# Nanobody substitutions against a Rhodospirillales helix-turn-helix protein

The starting design is a nanobody whose three binding loops, CDR1 to CDR3, sit against a helix-turn-helix protein from Rhodospirillales.

Target: MAYKKKPNPQPIQAAEPISRLLTPEEAGQLMGVAAQTLAHWRNRGCGPRYLTLTARCIRYDEAVLRAWLDSRIRASTAENEE

Starting design: QVQLQESGGGLVQAGGSLRLSCVASGRTPSTYLDVWFRQAPGKERKFVAAIVNLIELYAESVKGRFTISRDNAKNTVHLQMNSLKPEDTAVYYCHSLDFNTDKHYWGKGTQVTVSS

Predicted starting complex, target first:
Amino acid sequence: MAYKKKPNPQPIQAAEPISRLLTPEEAGQLMGVAAQTLAHWRNRGCGPRYLTLTARCIRYDEAVLRAWLDSRIRASTAENEE
Amino acid sequence: QVQLQESGGGLVQAGGSLRLSCVASGRTPSTYLDVWFRQAPGKERKFVAAIVNLIELYAESVKGRFTISRDNAKNTVHLQMNSLKPEDTAVYYCHSLDFNTDKHYWGKGTQVTVSS
């Protein structure tokens, strides 16, 4: 799903935040890791999810990056189920 | 090796402010995901805020009231807590994840008590 909530036609409201697609270099700048580190994670099947727009065009959705960070935070504390 | 020490907790009236600090020592050059968690009596430890380089994340319950920041020169992470409510009462823990080694580090915690 693309958004937090299903868009519903609404009378005059601020537009929903548009998720930004980032190059590996841009994503790396945000997270403080090298683009090559992101590539290593892609090859190992870990790290943030990404889009392959063409055979050589990798992009990261900023919202997905943030969700991945959230998942790492949750993994830092054992998930407690009753 | 890596050690985290929290400070700045205490007793404060509702509506007040506190600033927590977490000083890290023994860090190697790396990328750290630094996180504040809190644990209220009888409850599970919960996420409050996190920072990695340019990205800040907040629990919904603290957005607009708490601000996380990092002073790289001093290896210190701060949590500015404004408009405190009694439900913010908890032990606050500093946590750091090293992205290069996948190692996790925890501080001892600092008590924050917000009276009505």
């Amino acid at each position: 799903m693309a958004y937090k909530k299903k868009p519903n036609p609404q009378p005059i409201q601020a537009a929903e935040p548009i998720s930004r697609l980032l190059t590996p270099e841009e994503a790396g700048q945000l997270m403080g890791v090298a683009a090559q580190t992101l590539a290593h994670w892609r090859n190992r099947g870990c790290g943030p999810r990404y889009l392959t727009l063409t055979a050589r065009c990798i992009r990261y959705d900023e919202a997905v990056l943030r969700a991945w960070l959230d998942s790492r935070i949750r993994a830092s504390t054992a998930e407690n189920e009753e | 090796q890596v050690q985290l020490q929290e400070s700045g907790g205490g007793l404060v009236q509702a509506g007040g402010s506190l600033r927590l600090s977490c000083v890290a020592s023994g860090r190697t050059p790396s990328t750290y995901l630094d996180v504040w968690f809190r644990q209220a009596p009888g409850k599970e430890r919960k996420f409050v805020a996190a920072i990695v380089n340019l990205i800040e994340l907040y629990a919904e319950s603290v957005k607009g009231r708490f601000t996380i920041s990092r002073d790289n020169a001093k290896n210190t992470v701060h949590l500015q807590m404004n408009s405190l409510k009694p439900e913010d009462t908890a032990v606050y823990y500093c946590h750091s994840l090293d992205f290069n080694t996948d190692k996790h580090y925890w501080g001892k915690g600092t008590q924050v008590t917000v009276s009505s």

Numbering is sequential along each chain, not by an antibody scheme. CDR2 hydrogen bonds to the target's backbone at Q29 and L30 and lies across target R66 and L69. CDR1 and framework residues surround target I73, while CDR3 reaches target W41, W68, R72 and S76.

All structures here are predicted, and every binding outcome is computed from them rather than measured. Each variant is compared with the parent, the best design so far, and substitutions always refer to the nanobody.

## V52A/E56T/F99L

What does V52A/E56T/F99L do in CDR2 and CDR3?

Result: Predicted binding is improved, and this becomes the parent. A52 still touches target L69, and T56 keeps the backbone hydrogen bond to target R66. L99 stays against target W41 and W68 but leaves target L69, which binder L33 now meets. Smaller side chains may fit more closely, though no substitution can be credited individually.

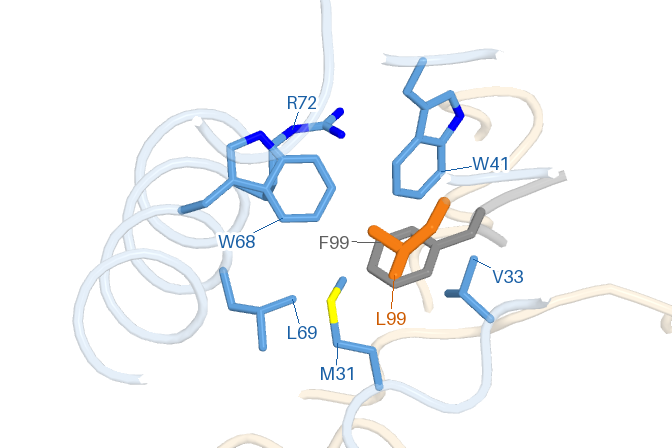
F99L near target W41, W68 and L69, with the old side chain gray, the new one orange and target residues blue. Each close-up shows one of several predicted models, with close polar atoms joined by dashes; the text counts only contacts that most of the models share.

## L33M

How does L33M in CDR1 compare?

Result: Predicted binding is unchanged, so the parent stays. Methionine covers target L69 and I73 as leucine does, suggesting that either hydrophobic side chain suits this patch.

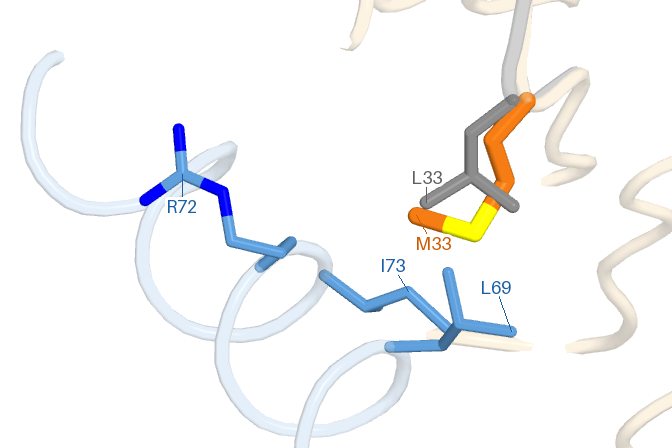
L33M beside target L69, R72 and I73.

## L33I/N53S/L54A

What follows from L33I/N53S/L54A in CDR1 and CDR2?

Result: Predicted binding is greatly reduced. I33 retains its partners, and the hydrogen bonds to target Q29 and L30 survive, but S53 no longer reaches target G32. The shorter CDR2 side chains may leave this surface poorly covered.

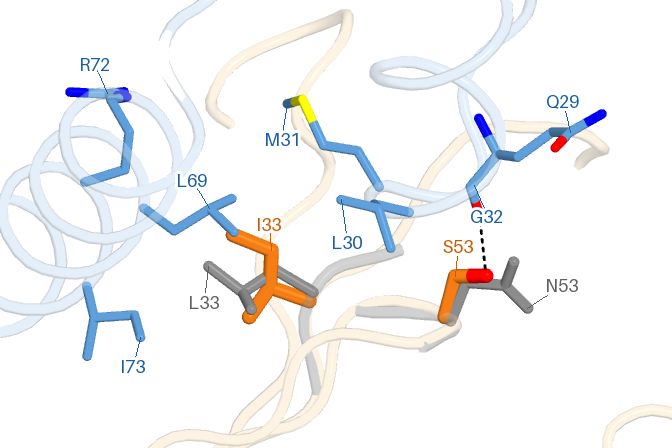
N53S and L33I with target Q29, G32, L69 and I73.

## T31P

What is the effect of T31P in CDR1?

Result: It is predicted to stabilize the complex and is carried forward. Proline gives up the hydrogen bond to target G32 while staying against target V33. Binder I55 gains a backbone hydrogen bond with target L30, and binder N100 bonds to target W41. The rigid ring may help position neighboring loops.

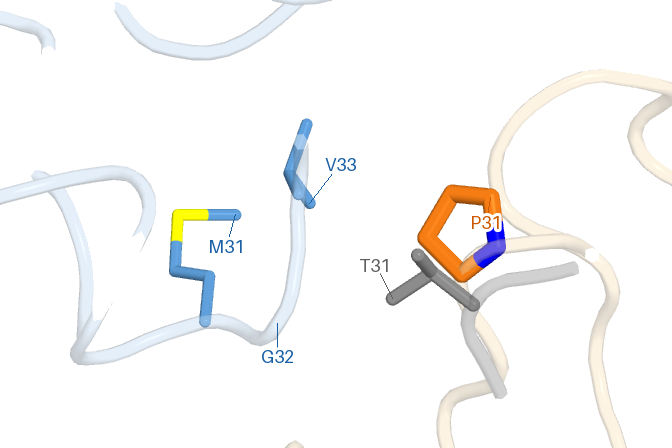
T31P beside target M31, G32 and V33.

## N53L

How does N53L in CDR2 fare?

Result: Predicted binding is reduced. Leucine resembles asparagine in size, but its side chain cannot hydrogen bond. The bond to the backbone of target Q29 disappears, along with contact with target M31, which probably explains the cost.

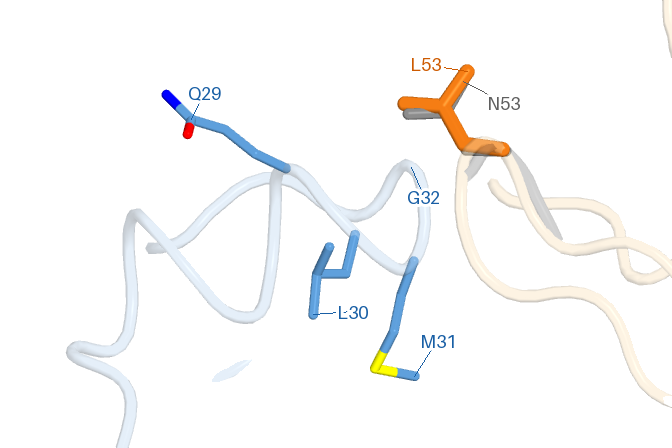
N53L beside target Q29, M31 and G32.

## L54N/L99K/N100I

What happens with L54N/L99K/N100I in CDR2 and CDR3?

Result: The variant is predicted to destabilize the complex severely, and no reliable binding arrangement emerges. Lysine brings charge where leucine meets target W41 and W68, isoleucine cannot copy N100's bond to target W41, and asparagine replaces a hydrophobic partner of target L30. Any could contribute.

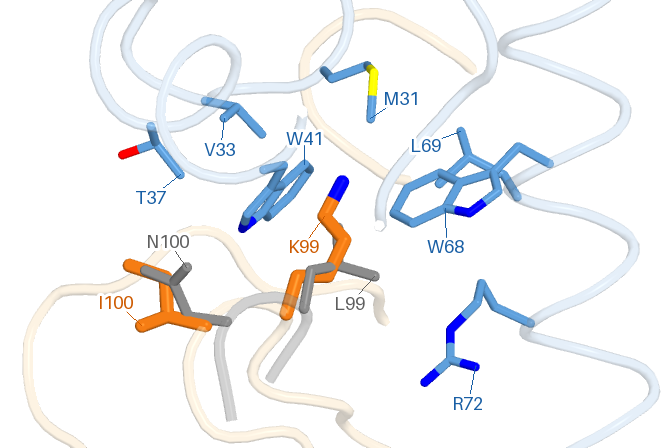
L99K and N100I, overlaid on the parent's pose, near target W41 and W68.

## V35F/N53Y/I55Y

How do the aromatics of V35F/N53Y/I55Y behave in CDR1 and CDR2?

Result: Predicted binding is sharply reduced, leaving the placement uncertain. In the parent, V35 meets target I73, N53 bonds to target Q29, and I55 lies among target L30, R66 and L69. Large rings may crowd these sites.

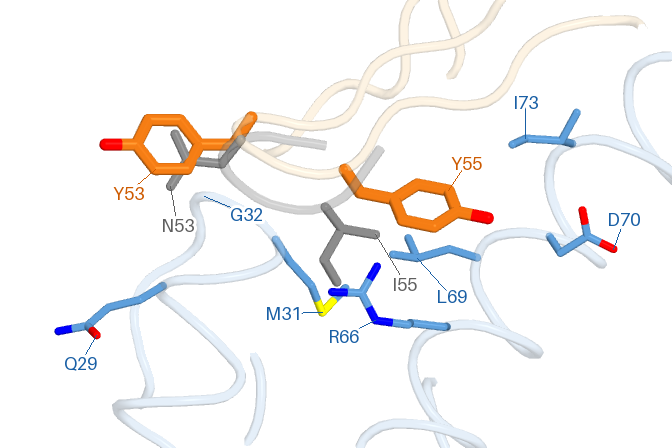
I55Y and N53Y with target Q29, R66 and L69.

## L54F/I55A/N100F

What does L54F/I55A/N100F do in CDR2 and CDR3?

Result: Predicted binding is greatly reduced, and the model cannot settle on an arrangement. Alanine removes most of I55's hydrophobic surface, F54 adds bulk beside target L30, and F100 lacks the polar group that bonds to target W41. Their effects cannot be separated.

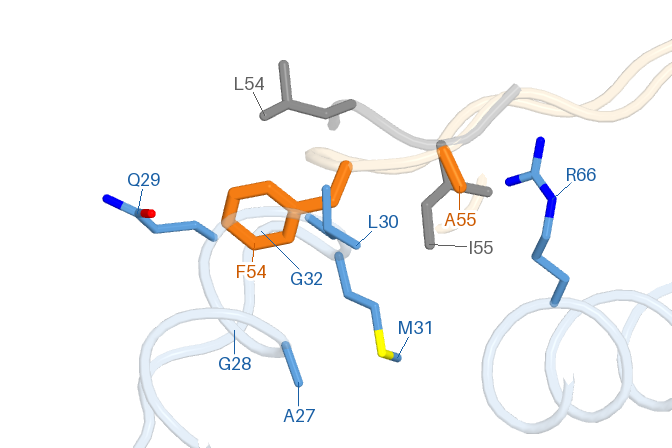
I55A and L54F, overlaid on the parent's pose, near target Q29, L30 and R66.

## H95F/N100Q/H104Y

How does CDR3 respond to H95F/N100Q/H104Y?

Result: The variant is predicted to destabilize the complex. F95 touches target S76 without histidine's hydrogen bond, and Q100 bonds to target T37 instead of W41. Y104 loses the bonds to target S76 and E79, only grazing E79 and N80. The altered polar contacts may together account for the decline.

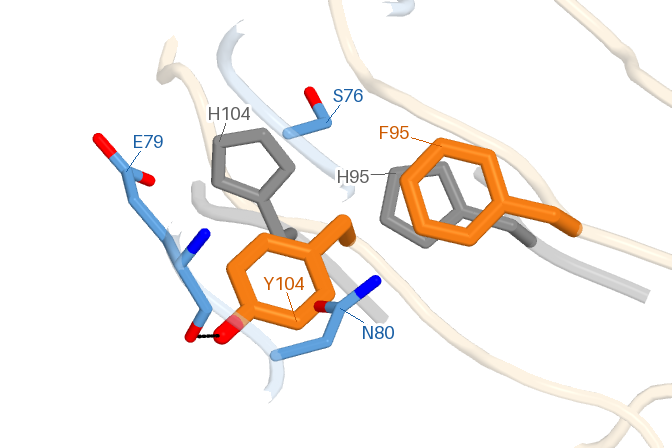
H104Y and H95F beside target S76, E79 and N80.

## A50G/I55Y/H104W

What comes of A50G/I55Y/H104W in CDR2 and CDR3?

Result: Predicted binding is reduced. Glycine removes the methyl group touching target I73, and W104 rests against target S76 and E79 without hydrogen bonding. Y55 keeps isoleucine's partners, but nearby binder L57 loses target L69, perhaps displaced by the ring.

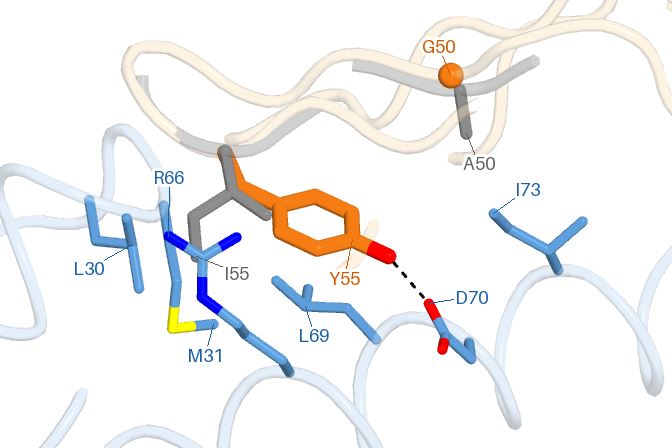
I55Y and A50G with target L30, R66, L69 and I73.

## A50I/L54W/L99V

How does A50I/L54W/L99V in CDR2 and CDR3 compare?

Result: A large reduction in binding is predicted, with no dependable model of the complex. Isoleucine and tryptophan may be too bulky beside target I73 and L30, respectively, while valine may be too short for target W41 and W68.

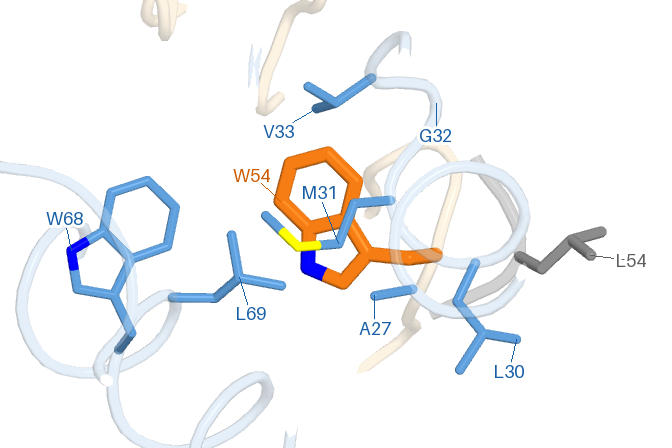
L54W, overlaid on the parent's pose, near target L30, M31 and G32.

## P31T/A52V/K103R

What does P31T/A52V/K103R do across the three loops?

Result: Predicted binding is essentially unchanged, and the parent stays. T31 regains its bond to target G32, while binder I55 and N100 lose theirs to target L30 and W41. V52 still touches target L69, and position 103 makes no lasting contact with either side chain. The contacts do not explain why undoing T31P costs so little here.

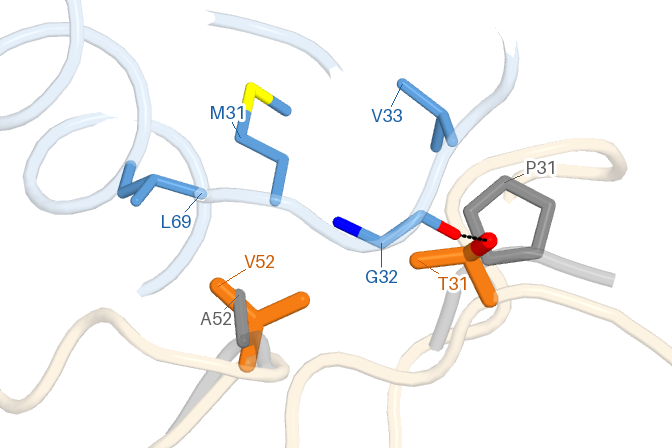
A52V and P31T with target G32, V33 and L69.

## L97E

What is the effect of L97E in CDR3?

Result: Predicted binding stays about the same, so it is not kept. Glutamate preserves leucine's contact with target R72 and adds a salt bridge, but binder H104 loses target E79. That loss, or the cost of removing water from charged groups, may offset the gain.

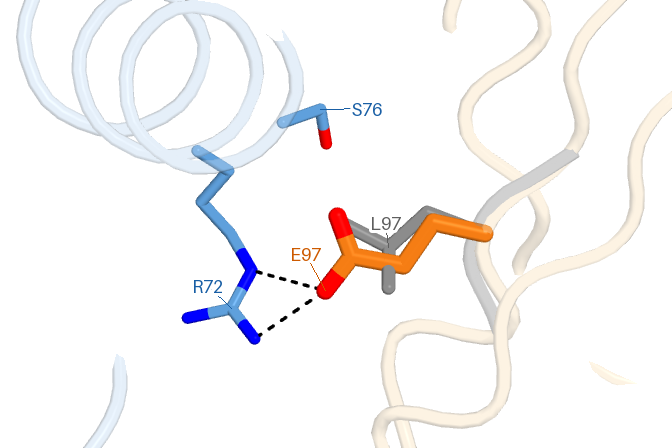
L97E beside target R72 and S76.

## P29D/N100D/H104N

How does P29D/N100D/H104N in CDR1 and CDR3 fare?

Result: Predicted binding is improved, making this the new parent. D100 keeps the hydrogen bond to target W41 and adds a salt bridge with target R44. Binder position 29 still has no stable contact, and N104 gives up target S76 and E79. The charge pair is a plausible cause, but N100D is not tested alone.

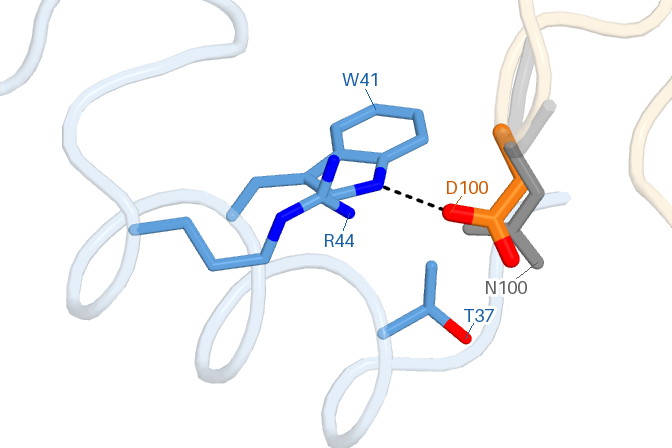
N100D beside target T37, W41 and R44.

## L33F/N53D/L54V

What follows from L33F/N53D/L54V in CDR1 and CDR2?

Result: The variant is predicted to destabilize the complex strongly, and its placement is unresolved. Aspartate lacks the amide hydrogens with which N53 probably bonds to target Q29's backbone. Phenylalanine may crowd target L69 and I73, and valine shortens the side chain beside target L30.

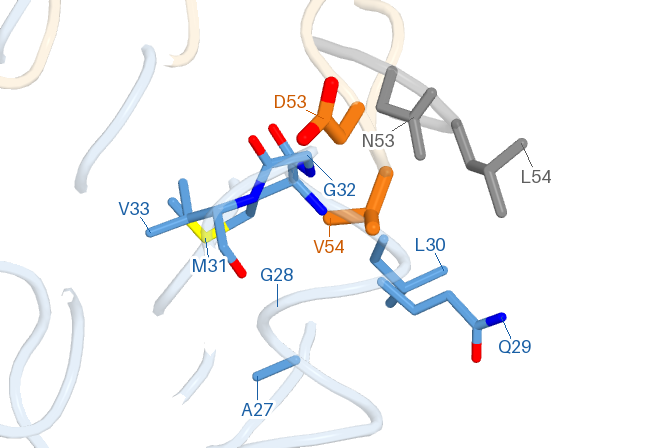
N53D and L54V, overlaid on the parent's pose, near target Q29, L30 and G32.

## P31R/N53S/D100A

What happens across the loops with P31R/N53S/D100A?

Result: Predicted binding is much reduced. R31 only skims target G32 and V33, whereas proline sits against target V33 and W41. S53 loses target G32, and alanine forfeits both the hydrogen bond to target W41 and the salt bridge with target R44. These losses probably add up.

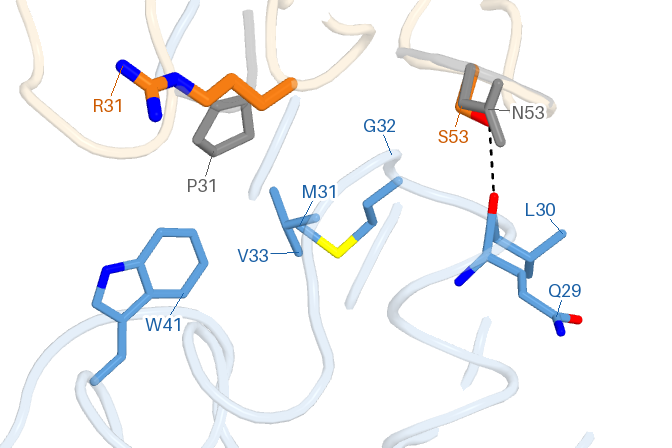
N53S and P31R with target Q29, G32, V33 and W41.

## L54V

What does L54V in CDR2 do by itself?

Result: Predicted binding is unchanged, and leucine stays. Valine loses target Q29 but keeps the contact and backbone hydrogen bond with target L30. This suggests that the outcome of L33F/N53D/L54V owes more to its other substitutions.

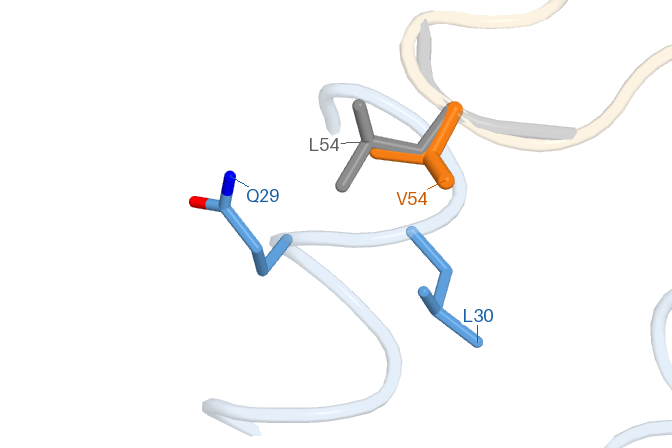
L54V beside target Q29 and L30.

## P31I/L33I/T56Q

How does P31I/L33I/T56Q in CDR1 and CDR2 compare?

Result: Predicted binding is markedly reduced. I33 and Q56 preserve their contacts, but I31 loses target W41. Binder D100 also loses its salt bridge with target R44, and binder L99 leaves target L69, so the CDR1 changes may disturb CDR3.

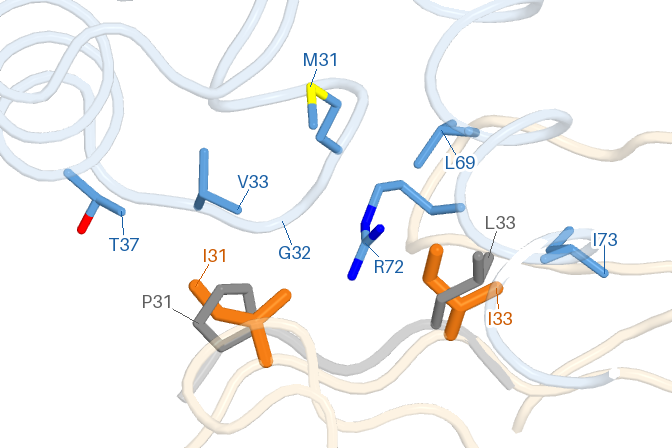
P31I and L33I with target V33, L69 and I73.

## A52N/T56E/D100N

What comes of A52N/T56E/D100N in CDR2 and CDR3?

Result: Severe destabilization is predicted, without a trustworthy arrangement. N52 puts a polar group where alanine meets hydrophobic target M31 and L69, and N100 removes the charge facing target R44. Because E56 and N100 both occur in the starting design, N52 is the leading suspect, though it is not isolated.

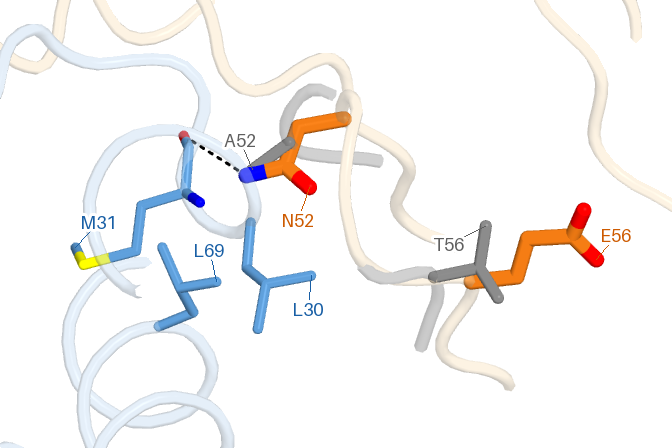
A52N and T56E with target L30, M31 and L69.

## The final design

The best design carries P29D/T31P/V52A/E56T/F99L/N100D/H104N. Its predicted binding is greatly improved over the start, and its interface is modelled with confidence.

Final design: QVQLQESGGGLVQAGGSLRLSCVASGRTDSPYLDVWFRQAPGKERKFVAAIANLITLYAESVKGRFTISRDNAKNTVHLQMNSLKPEDTAVYYCHSLDLDTDKNYWGKGTQVTVSS

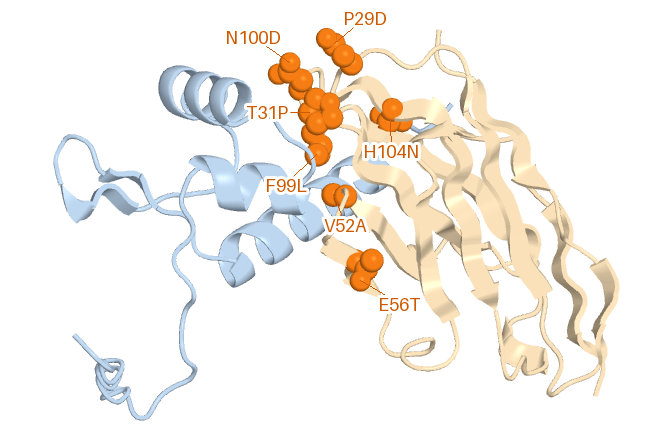
The final complex, with the target pale blue, the binder pale orange and side chains that differ from the start as orange spheres.

## What this target wants

The predictions favor a hydrophobic center of modest-sized side chains. Binder L33, V35, F37 and F47 surround target I73, binder A52, I55 and L57 cover target L69, and binder L99 meets target W41 and W68. Methionine also serves at binder position 33, and valine appears tolerable at 52.

In CDR2, they favor asparagine at 53 for the backbone of target Q29, and leucine or valine at 54, with backbone hydrogen bonds from 54 and 55 to target L30. Around the edge, the preferred design has proline at 31 against target V33, histidine at 95 bonding to target S76, and aspartates at 100 and 102 facing target R44 and R72. Further negative charge at 97 brings no predicted gain.

The predictions argue against replacing binder N53, adding aromatic bulk at 33, 35, 54 or 55, and placing polar or charged side chains at 52 or 99. Apart from the case of N53, these cautions rest on combined substitutions and are less certain.